Designing a minibinder against bacterial thioredoxin 2

The target is thioredoxin 2, a bacterial member of a family of small proteins that reduce disulfide bonds. The site spans a helical face and the neighboring strands and loops, with hydrophobic side chains flanked by charged ones. All structures here are computer models of target and binder together, so every outcome is a prediction rather than a measurement.

Target sequence: MSTQTITSENFRDTIDKDGIVLLDFWADWCGPCKRFSPVYEQVSEEYPDHVFGKIDTEANQELAAGLQIQSIPTLMAFRDGILVYRDAGALPPRR

Starting binder, 92 residues: MREEKFAALLEEYFKYVKENYDIDEDEYAFVKSALNVFFLLLYLSGPDGEITPESYEKPYELFFKILDDEDEEVIELFRKMYKEFIEMLEKQ

The predicted pose of the binder on its target:
């Protein structure tokens, strides 16, 4: 199994790793997320030097809210602990 | 190419897809996710994030190997979208 389950407990340690960390935000009610999941897992097998994390947004609601995840599927990428890519789910201004 | 420019180009391309392709929201979300991961890995594979014809050949072959189980219509859609975005990148 090449993907890693990410929660609020290991999130910071995961994104702080050297190299490339990808995060896939999903939920069971999200059909496109579930259709994408096997693609994500197969890709992870071809890039063993990168971390492919998966975050269940229903199980980690505070983490998802803190990261301002407003739509799923969403993909984020970190390089050497720095956010370098975030899927365009621009948050509408709440204030 | 800088990460911010790459991200902006990818977002521009997905807006184009949503506006110009006749696909429903669920299919769009899946297509976007699949292409997103491959284009991002293409970008991140090089030492300096540079994209050349040589750098995209292996990811292209992997991507379509993984998608081999999809319907032919979906695969042809991915081929067209992949080519369009690569051409967009090459114009930069």
């Amino acid at each position: 199994m090449s993907t890693q389950t990410i929660t609020s407990e290991n999130f910071r340690d995961t994104i702080d790793k050297d190299g490339i960390v990808l995060l896939d935000f999903w939920a069971d009610w999200c059909g496109p997320c579930k259709r994408f999941s096997p693609v994500y897992e197969q890709v992870s097998e071809e890039y063993p030097d990168h971390v492919f994390g998966k975050i269940d947004t229903e199980a980690n609601q505070e983490l998802a809210a803190g990261l301002q995840i407003q739509s799923i599927p969403t993909l984020m990428a970190f390089r050497d602990g720095i956010l370098v890519y975030r899927d365009a789910g621009a948050l509408p201004p709440r204030r | 190419m800088r990460e911010e420019k790459f991200a902006a180009l990818l977002e521009e391309y997905f807006k184009y897809v949503k506006e110009n392709y006749d696909i429903d929201e669920d299919e769009y979300a899946f297509v976007k996710s699949a292409l997103n991961v491959f284009f991002l890995l293409l970008y991140l594979s090089g030492p300096d994030g540079e994209i050349t014809p040589e750098s995209y050949e292996k990811p292209y072959e992997l991507f379509f190997k993984i998608l081999d189980d999809e319907d032919e219509e979906v695969i042809e859609l991915f081929r067209k979208m992949y080519k369009e975005f690569i051409e967009m990148l090459e114009k930069q």

The binder's helix 2 lies across the site. Helix 1 meets the target around Y85, and helix 3 runs beside target V39 to E46. Every replacement is in the binder, and each variant is made from and compared with the parent, the best design so far.

1. N36Q/L44K. Binder N36 rests on target L75 and Y85 and hydrogen-bonds to Y85 and D87, while binder L44 touches target I20. Predicted affinity is about unchanged, and the parent stays. Q36 makes the same contacts with a longer amide, whereas K44 has no steady partner. The contact with I20 appears dispensable, although other contacts shift too and may compensate.

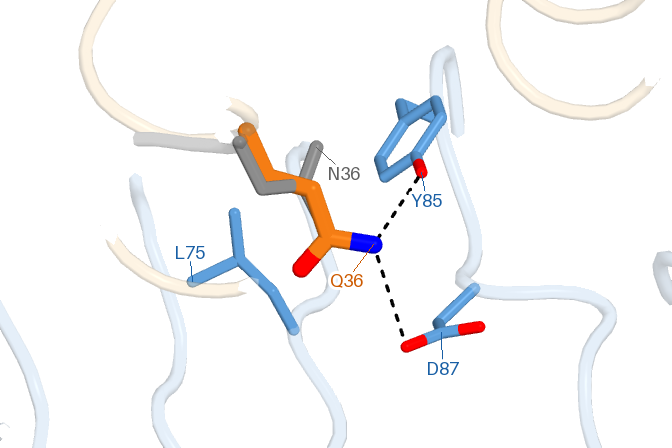
N36Q beside target L75, Y85 and D87, with the old side chain gray, the new one orange and target residues blue, as in all close-ups. Dashes in these pictures mark polar contacts in a single prediction; the text follows the consensus of the predictions, so the two can differ.

2. A29E/L40G. Binder A29 sits against target P32 and P73, and binder L40 lies among target L22, L75, A77 and Y85. The variant ranks worse. E29 still touches both prolines, but G40 only grazes Y85. Glycine probably leaves a hydrophobic hollow unfilled and loosens the helix, though the new charge at 29 may also contribute.

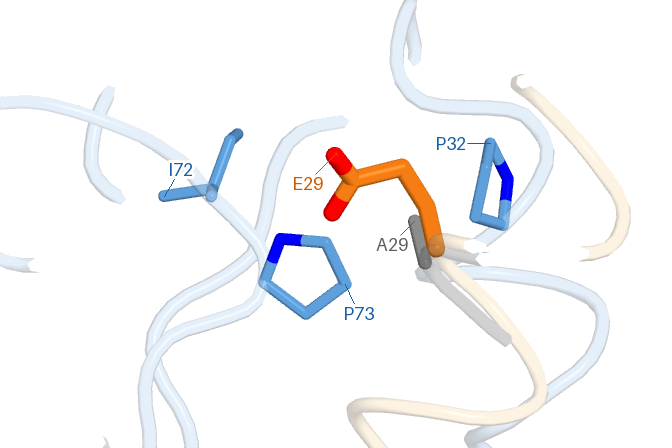
A29E with target P32, I72 and P73.

3. D26L/V37A. Binder D26 touches target P32, and binder V37 contacts target F36 and L75. The result is a predicted loss. L26 stays on the proline, while A37 keeps F36 but no longer reaches L75. Thinner hydrophobic packing at the center of the site is a plausible cause, though neither replacement is tested alone.

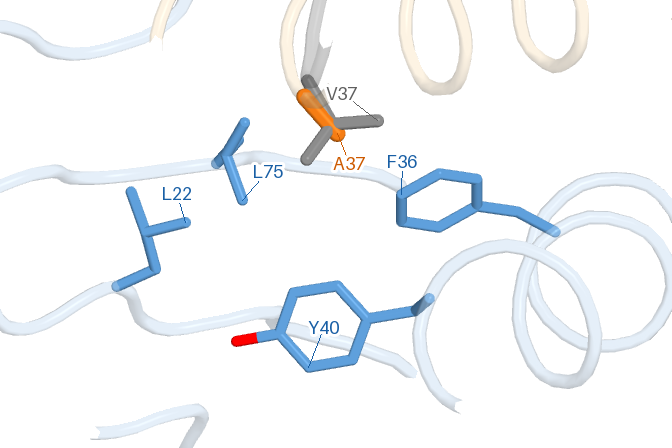
V37A with target L22, F36, Y40 and L75.

4. E3D/L41M. Binder E3 forms a salt bridge with target R79 and touches V84, and binder L41 meets target L22, Y47 and F52. Predicted affinity is higher, and this variant becomes the parent. D3 preserves the contacts of E3. M41 keeps those of leucine and adds target V43 and H50, suggesting that a long, flexible side chain fits this pocket more fully. Binder E27 also gains a salt bridge to target R35, and the credit belongs to the pair of replacements.

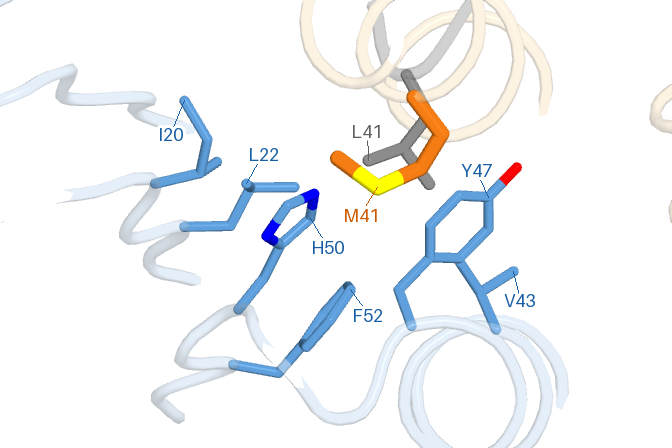
L41M among target I20, L22, V43, Y47, H50 and F52.

5. D26E/A34L. Binder D26 lies against target P32, and binder A34 against target F36. This variant is a poorer predicted binder. E26 keeps the proline contact and L34 adds target V39, but binder F30 loses V39 and binder E11 loses its hydrogen bond and packing with target Y85. Leucine may be bulky enough to disturb how the binder sits, although E26 could share the blame.

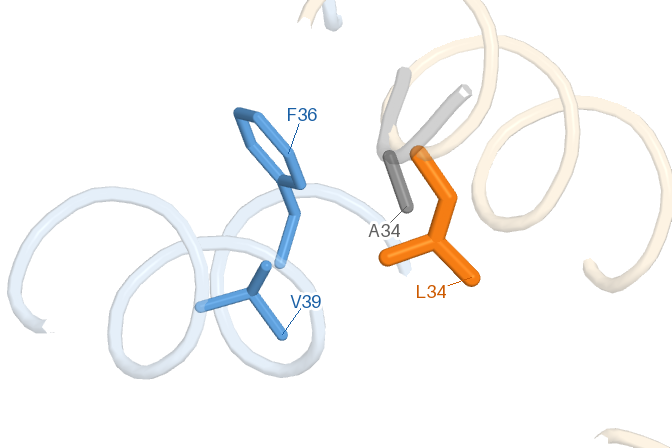
A34L next to target F36 and V39.

6. S45A/L67V. Binder S45 touches target Y47 and hydrogen-bonds to H50, while binder L67 only brushes target V39. The pair is predicted to impair binding. A45 makes no lasting contact, V67 remains marginal, and binder E11 again lets go of target Y85. Removing the serine hydroxyl is a likely cost, and valine, a weaker helix former than leucine, may add to it.

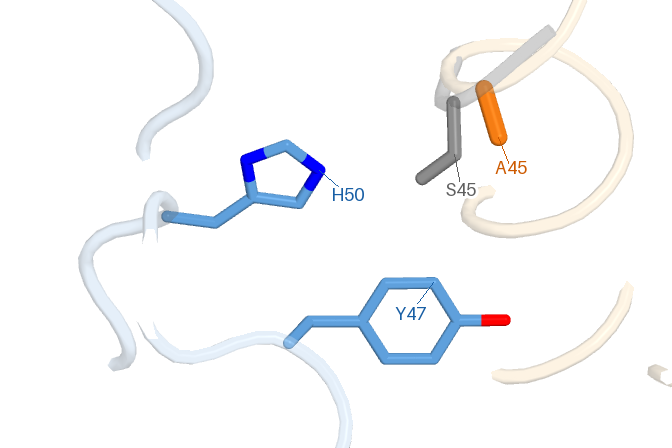
S45A near target Y47 and H50.

7. D26W/F30E. Binder D26 contacts target P32, and the ring of binder F30 lies over target R35, F36 and V39. There is a large predicted loss. W26 touches target G31 and P32. E30 reaches P32 and forms a salt bridge with R35, but gives up F36 and V39, and binder E27 loses its own bridge to R35. The likely lesson is that an ion pair cannot substitute for an aromatic ring covering hydrophobic surface, though the bulky tryptophan may matter too.

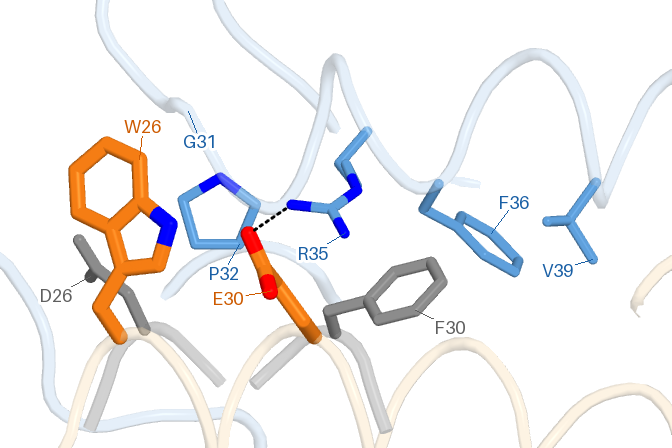
F30E and D26W with target G31, P32, R35, F36 and V39.

8. F30N/K32I. Binder F30 covers target R35, F36 and V39, and binder K32 lies against target D87. The variant ranks far worse. The model cannot place it on the target with confidence, so no new contacts can be described. Isoleucine removes a positive charge beside an aspartate, but the feature shared with variant 7 is a polar residue replacing F30, which strengthens the case for that ring.

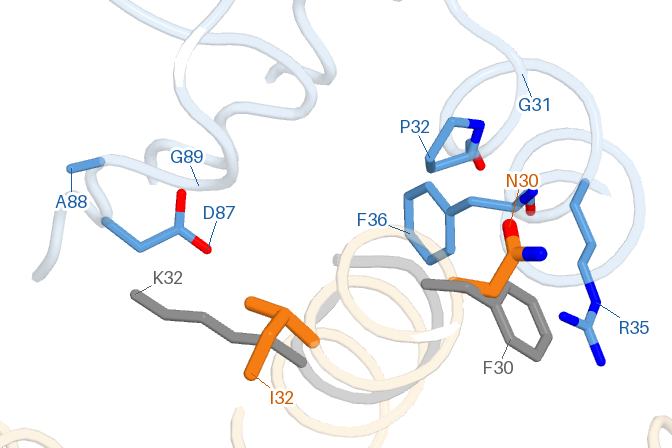
F30N and K32I, with the variant laid onto the parent's pose, near target P32, R35, F36 and D87.

9. L10I/F63V. Binder L10 rests on target Y85, and binder F63 makes only glancing contact with target Y47. Predicted affinity is lower. I10 still touches Y85, V63 has no steady partner, and binder K65 gains a salt bridge to target E46. These contacts explain little. Both new residues are β-branched and may suit their helices less well.

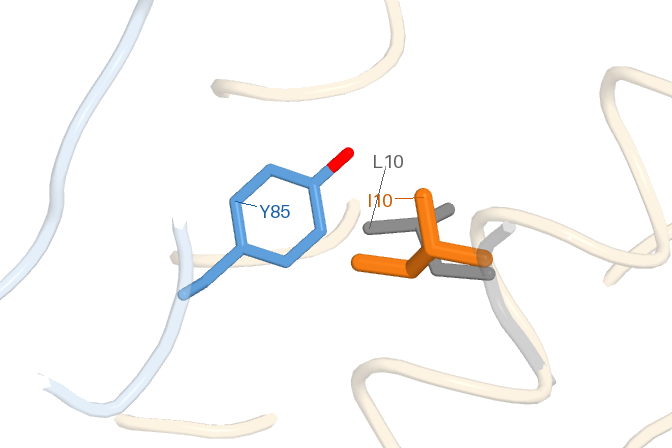
L10I beside target Y85.

10. D26N/F63Y. Binder D26 touches target P32, and binder F63 skims target Y47. The variant ranks level with the parent, which is kept. N26 holds the proline contact, so a charge seems unnecessary there. Y63 hydrogen-bonds to Y47, but any benefit may be offset as binder M41 loses target V43 and binder L62 loses target Y47.

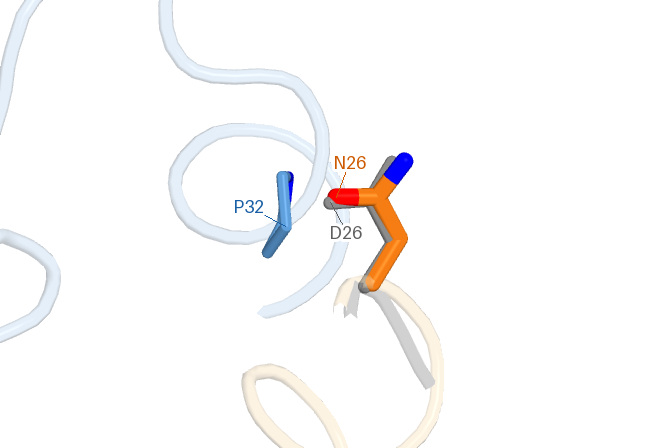
D26N beside target P32.

11. E11N/A34V. Binder E11 lies against target Y85 and hydrogen-bonds to it, and binder A34 touches target F36. The pair is predicted to improve binding and is carried forward in the new parent. N11 keeps the Y85 contacts, touches target A88 and hydrogen-bonds to the backbone of target R86. Unlike a carboxylate, its amide can donate as well as accept hydrogen bonds. V34 adds target V39, as leucine did in variant 5, but with less bulk. Either replacement, or both, could account for the gain.

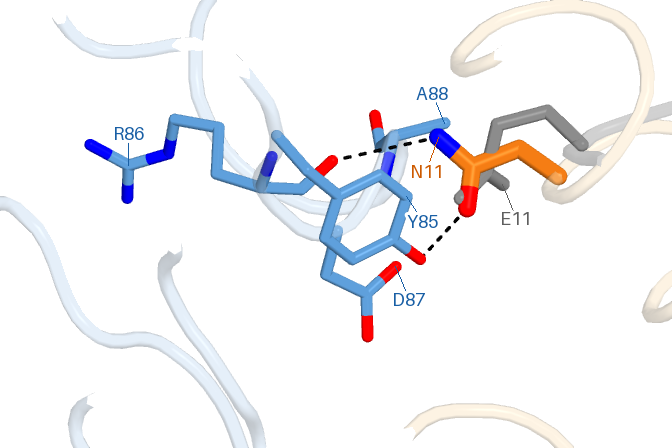
E11N with target Y85, R86, D87 and A88.

12. A7L/A29G. Binder A7 sits against target Y85, and binder A29 against target P32 and P73. Predicted affinity is much lower. L7 adds target V84, but binder D3 loses that contact, and binder N11 loses its packing with Y85 and its bond to the target R86 backbone. G29 scarcely reaches the prolines. Leucine may wedge helix 1 out of position, while glycine removes a snug methyl group and may weaken helix 2.

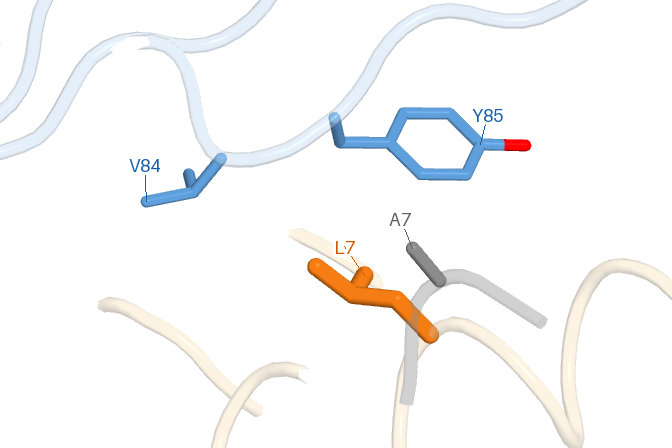
A7L against target V84 and Y85.

13. A29M/S33A. Binder A29 touches target P32 and P73, and binder S33 touches target F36 and P73. There is no clear predicted gain or loss, so the parent remains. M29 and A33 keep the same partners. Position 29 apparently has room for a longer side chain, and the hydroxyl at 33 seems unneeded against these nonpolar residues.

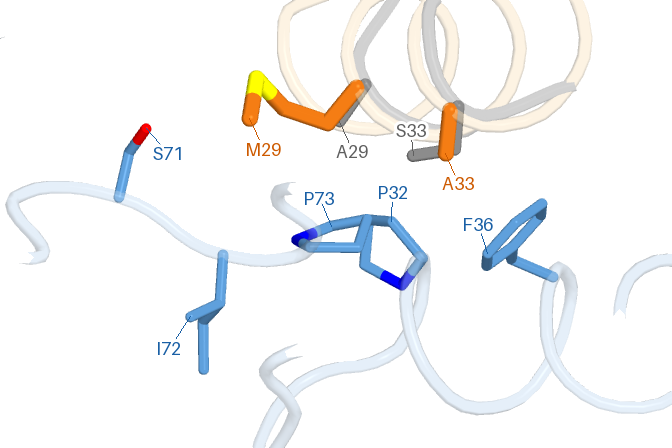
A29M and S33A with target P32, F36, S71, I72 and P73.

14. A29M/Y56K. Binder A29 meets target P32 and P73, whereas binder Y56 has no steady contact with the target. This variant ranks about the same as the parent and is not adopted. M29 again lies on both prolines, and K56 stays clear of the target. A second neutral result suggests that methionine at 29 is tolerated but adds little.

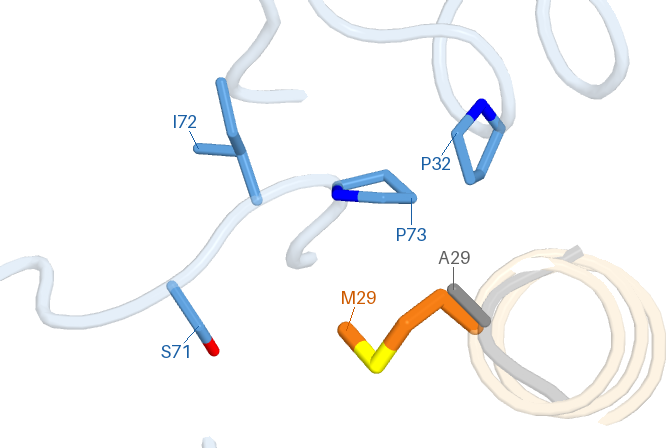
A29M with target P32, S71, I72 and P73.

15. E27L/I66Q. In this parent binder E27 has no lasting partner, while binder I66 lies across target V39, Q42 and V43. The outcome is a predicted loss. L27 only brushes target R35, and Q66 retains Q42 but leaves both valines. A polar amide is probably a poor substitute for isoleucine on this hydrophobic stretch of helix.

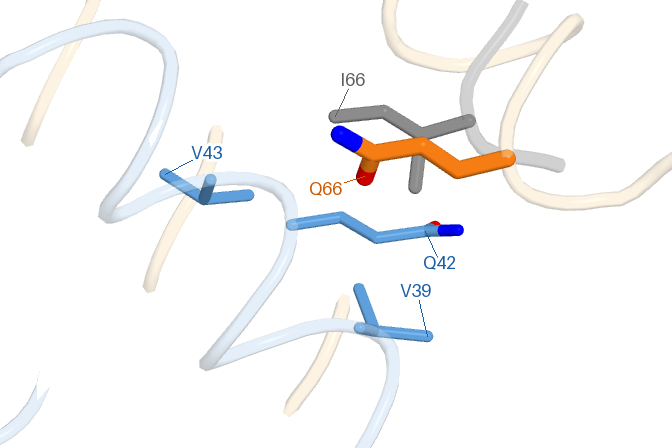
I66Q facing target V39, Q42 and V43.

16. K15E/K65R. Neither binder lysine makes steady contact with the target. Predicted affinity is essentially the same, and the parent is retained. E15 and R65 find no partners either. Even a charge reversal seems to matter little at a position that does not engage the target.

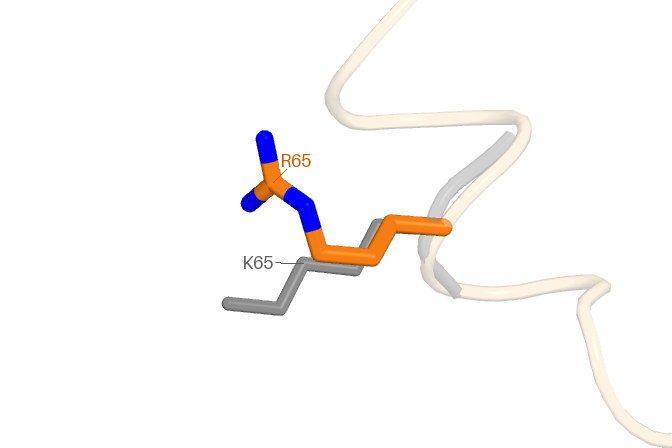
K65R, with no target residue close enough to be drawn.

17. F63K/E70I. Binder F63 grazes target Y47, and binder E70, in a loop, forms a salt bridge with target R35. The variant is a poorer predicted binder. Neither new residue holds a target contact, and binder V37, L62 and I66 lose target Y40, Y47 and V43, respectively. The missing salt bridge is one likely cost. A ring at 63 may also support nearby packing, which would fit tyrosine being tolerated while the valine and lysine variants rank worse.

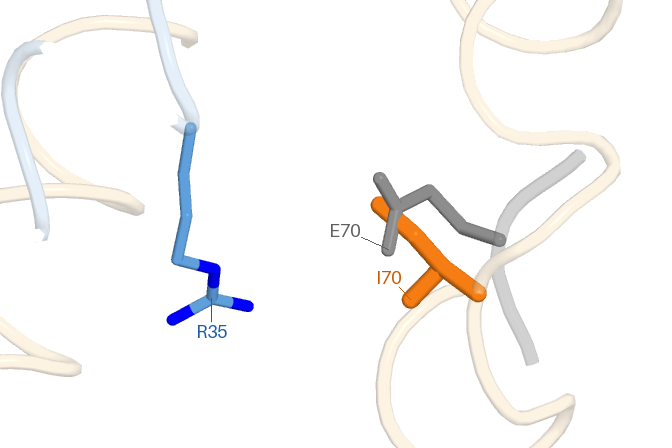
E70I near target R35.

18. S45H/I66T. Binder S45 touches target Y47 and hydrogen-bonds to H50, and binder I66 spans target V39, Q42 and V43. The variant ranks worse. H45 loses the hydrogen bond and hardly meets Y47, while T66 keeps only V39. New contacts between binder K58 and target E46 evidently do not compensate. The result echoes variants 6 and 15, though it cannot separate the two positions.

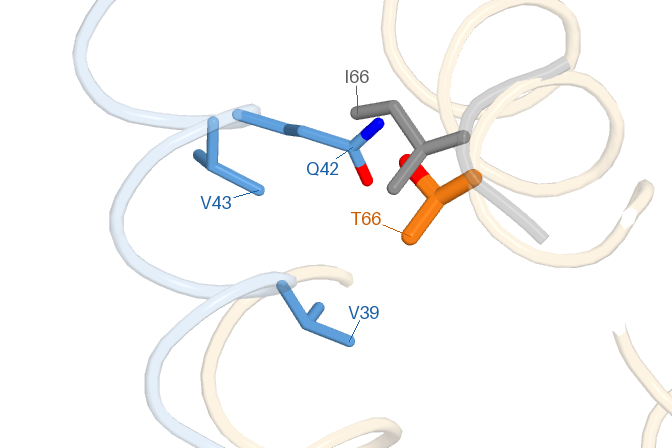
I66T facing target V39, Q42 and V43.

19. D3L/I66V. Binder D3 forms a salt bridge with target R79 and touches V84, and binder I66 covers target V39, Q42 and V43. Predicted affinity is far lower. L3 keeps V84 but cannot pair with the arginine, and V66 falls short of V43. Binder N11 also loses its hold on target Y85 and the R86 backbone. The salt bridge may help position helix 1, although the shorter side chain at 66 probably costs something too.

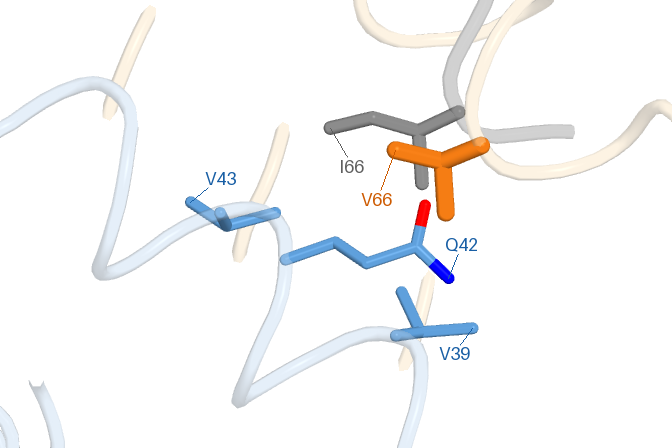
I66V facing target V39, Q42 and V43.

The best design overall is variant 11, which carries E3D/E11N/A34V/L41M. It ranks far better than the starting binder, and its interface is predicted with confidence.

Final sequence: MRDEKFAALLNEYFKYVKENYDIDEDEYAFVKSVLNVFFLMLYLSGPDGEITPESYEKPYELFFKILDDEDEEVIELFRKMYKEFIEMLEKQ

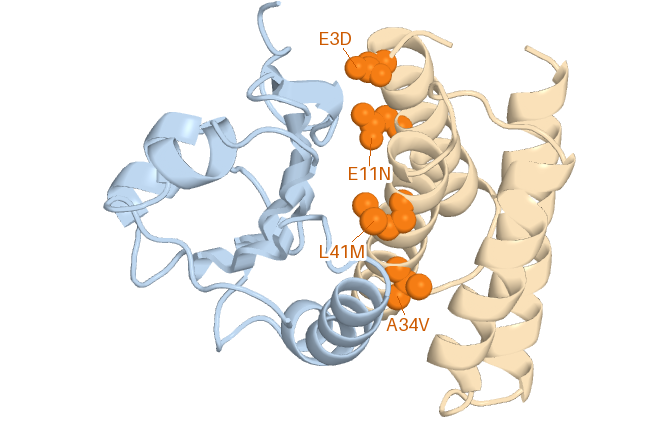
The final complex, with the target pale blue, the binder pale orange and the side chains that differ from the start as orange spheres.

What does this target want from a binder? Because replacements come in pairs, the preferences at single positions are inferences. The predictions favor a hydrophobic core along binder helix 2: an aromatic ring at 30 over target R35 and F36, valines at 34 and 37 against target F36, leucine at 40 against target A77 and Y85, and methionine at 41 in the pocket of target L22, V43, Y47, H50 and F52. On helix 3 they favor isoleucine at 66, long enough to span target V39 and V43, with an aromatic residue at 63.

Around this core, the predictions favor polar side chains with specific partners: acidic residues at binder 3 and 70 for target R79 and R35, asparagine at 11 for target Y85 and the R86 backbone, and serine at 45 for target H50. Alanine suits binder 7, and alanine or methionine suits 29, while 15, 44, 56 and 65 appear permissive.

They disfavor polar residues at binder 30 or 66, glycine at 29 or 40, smaller side chains at 37 or 66, leucine at 7 or 34, and hydrophobic replacements for the acids that pair with the target's arginines.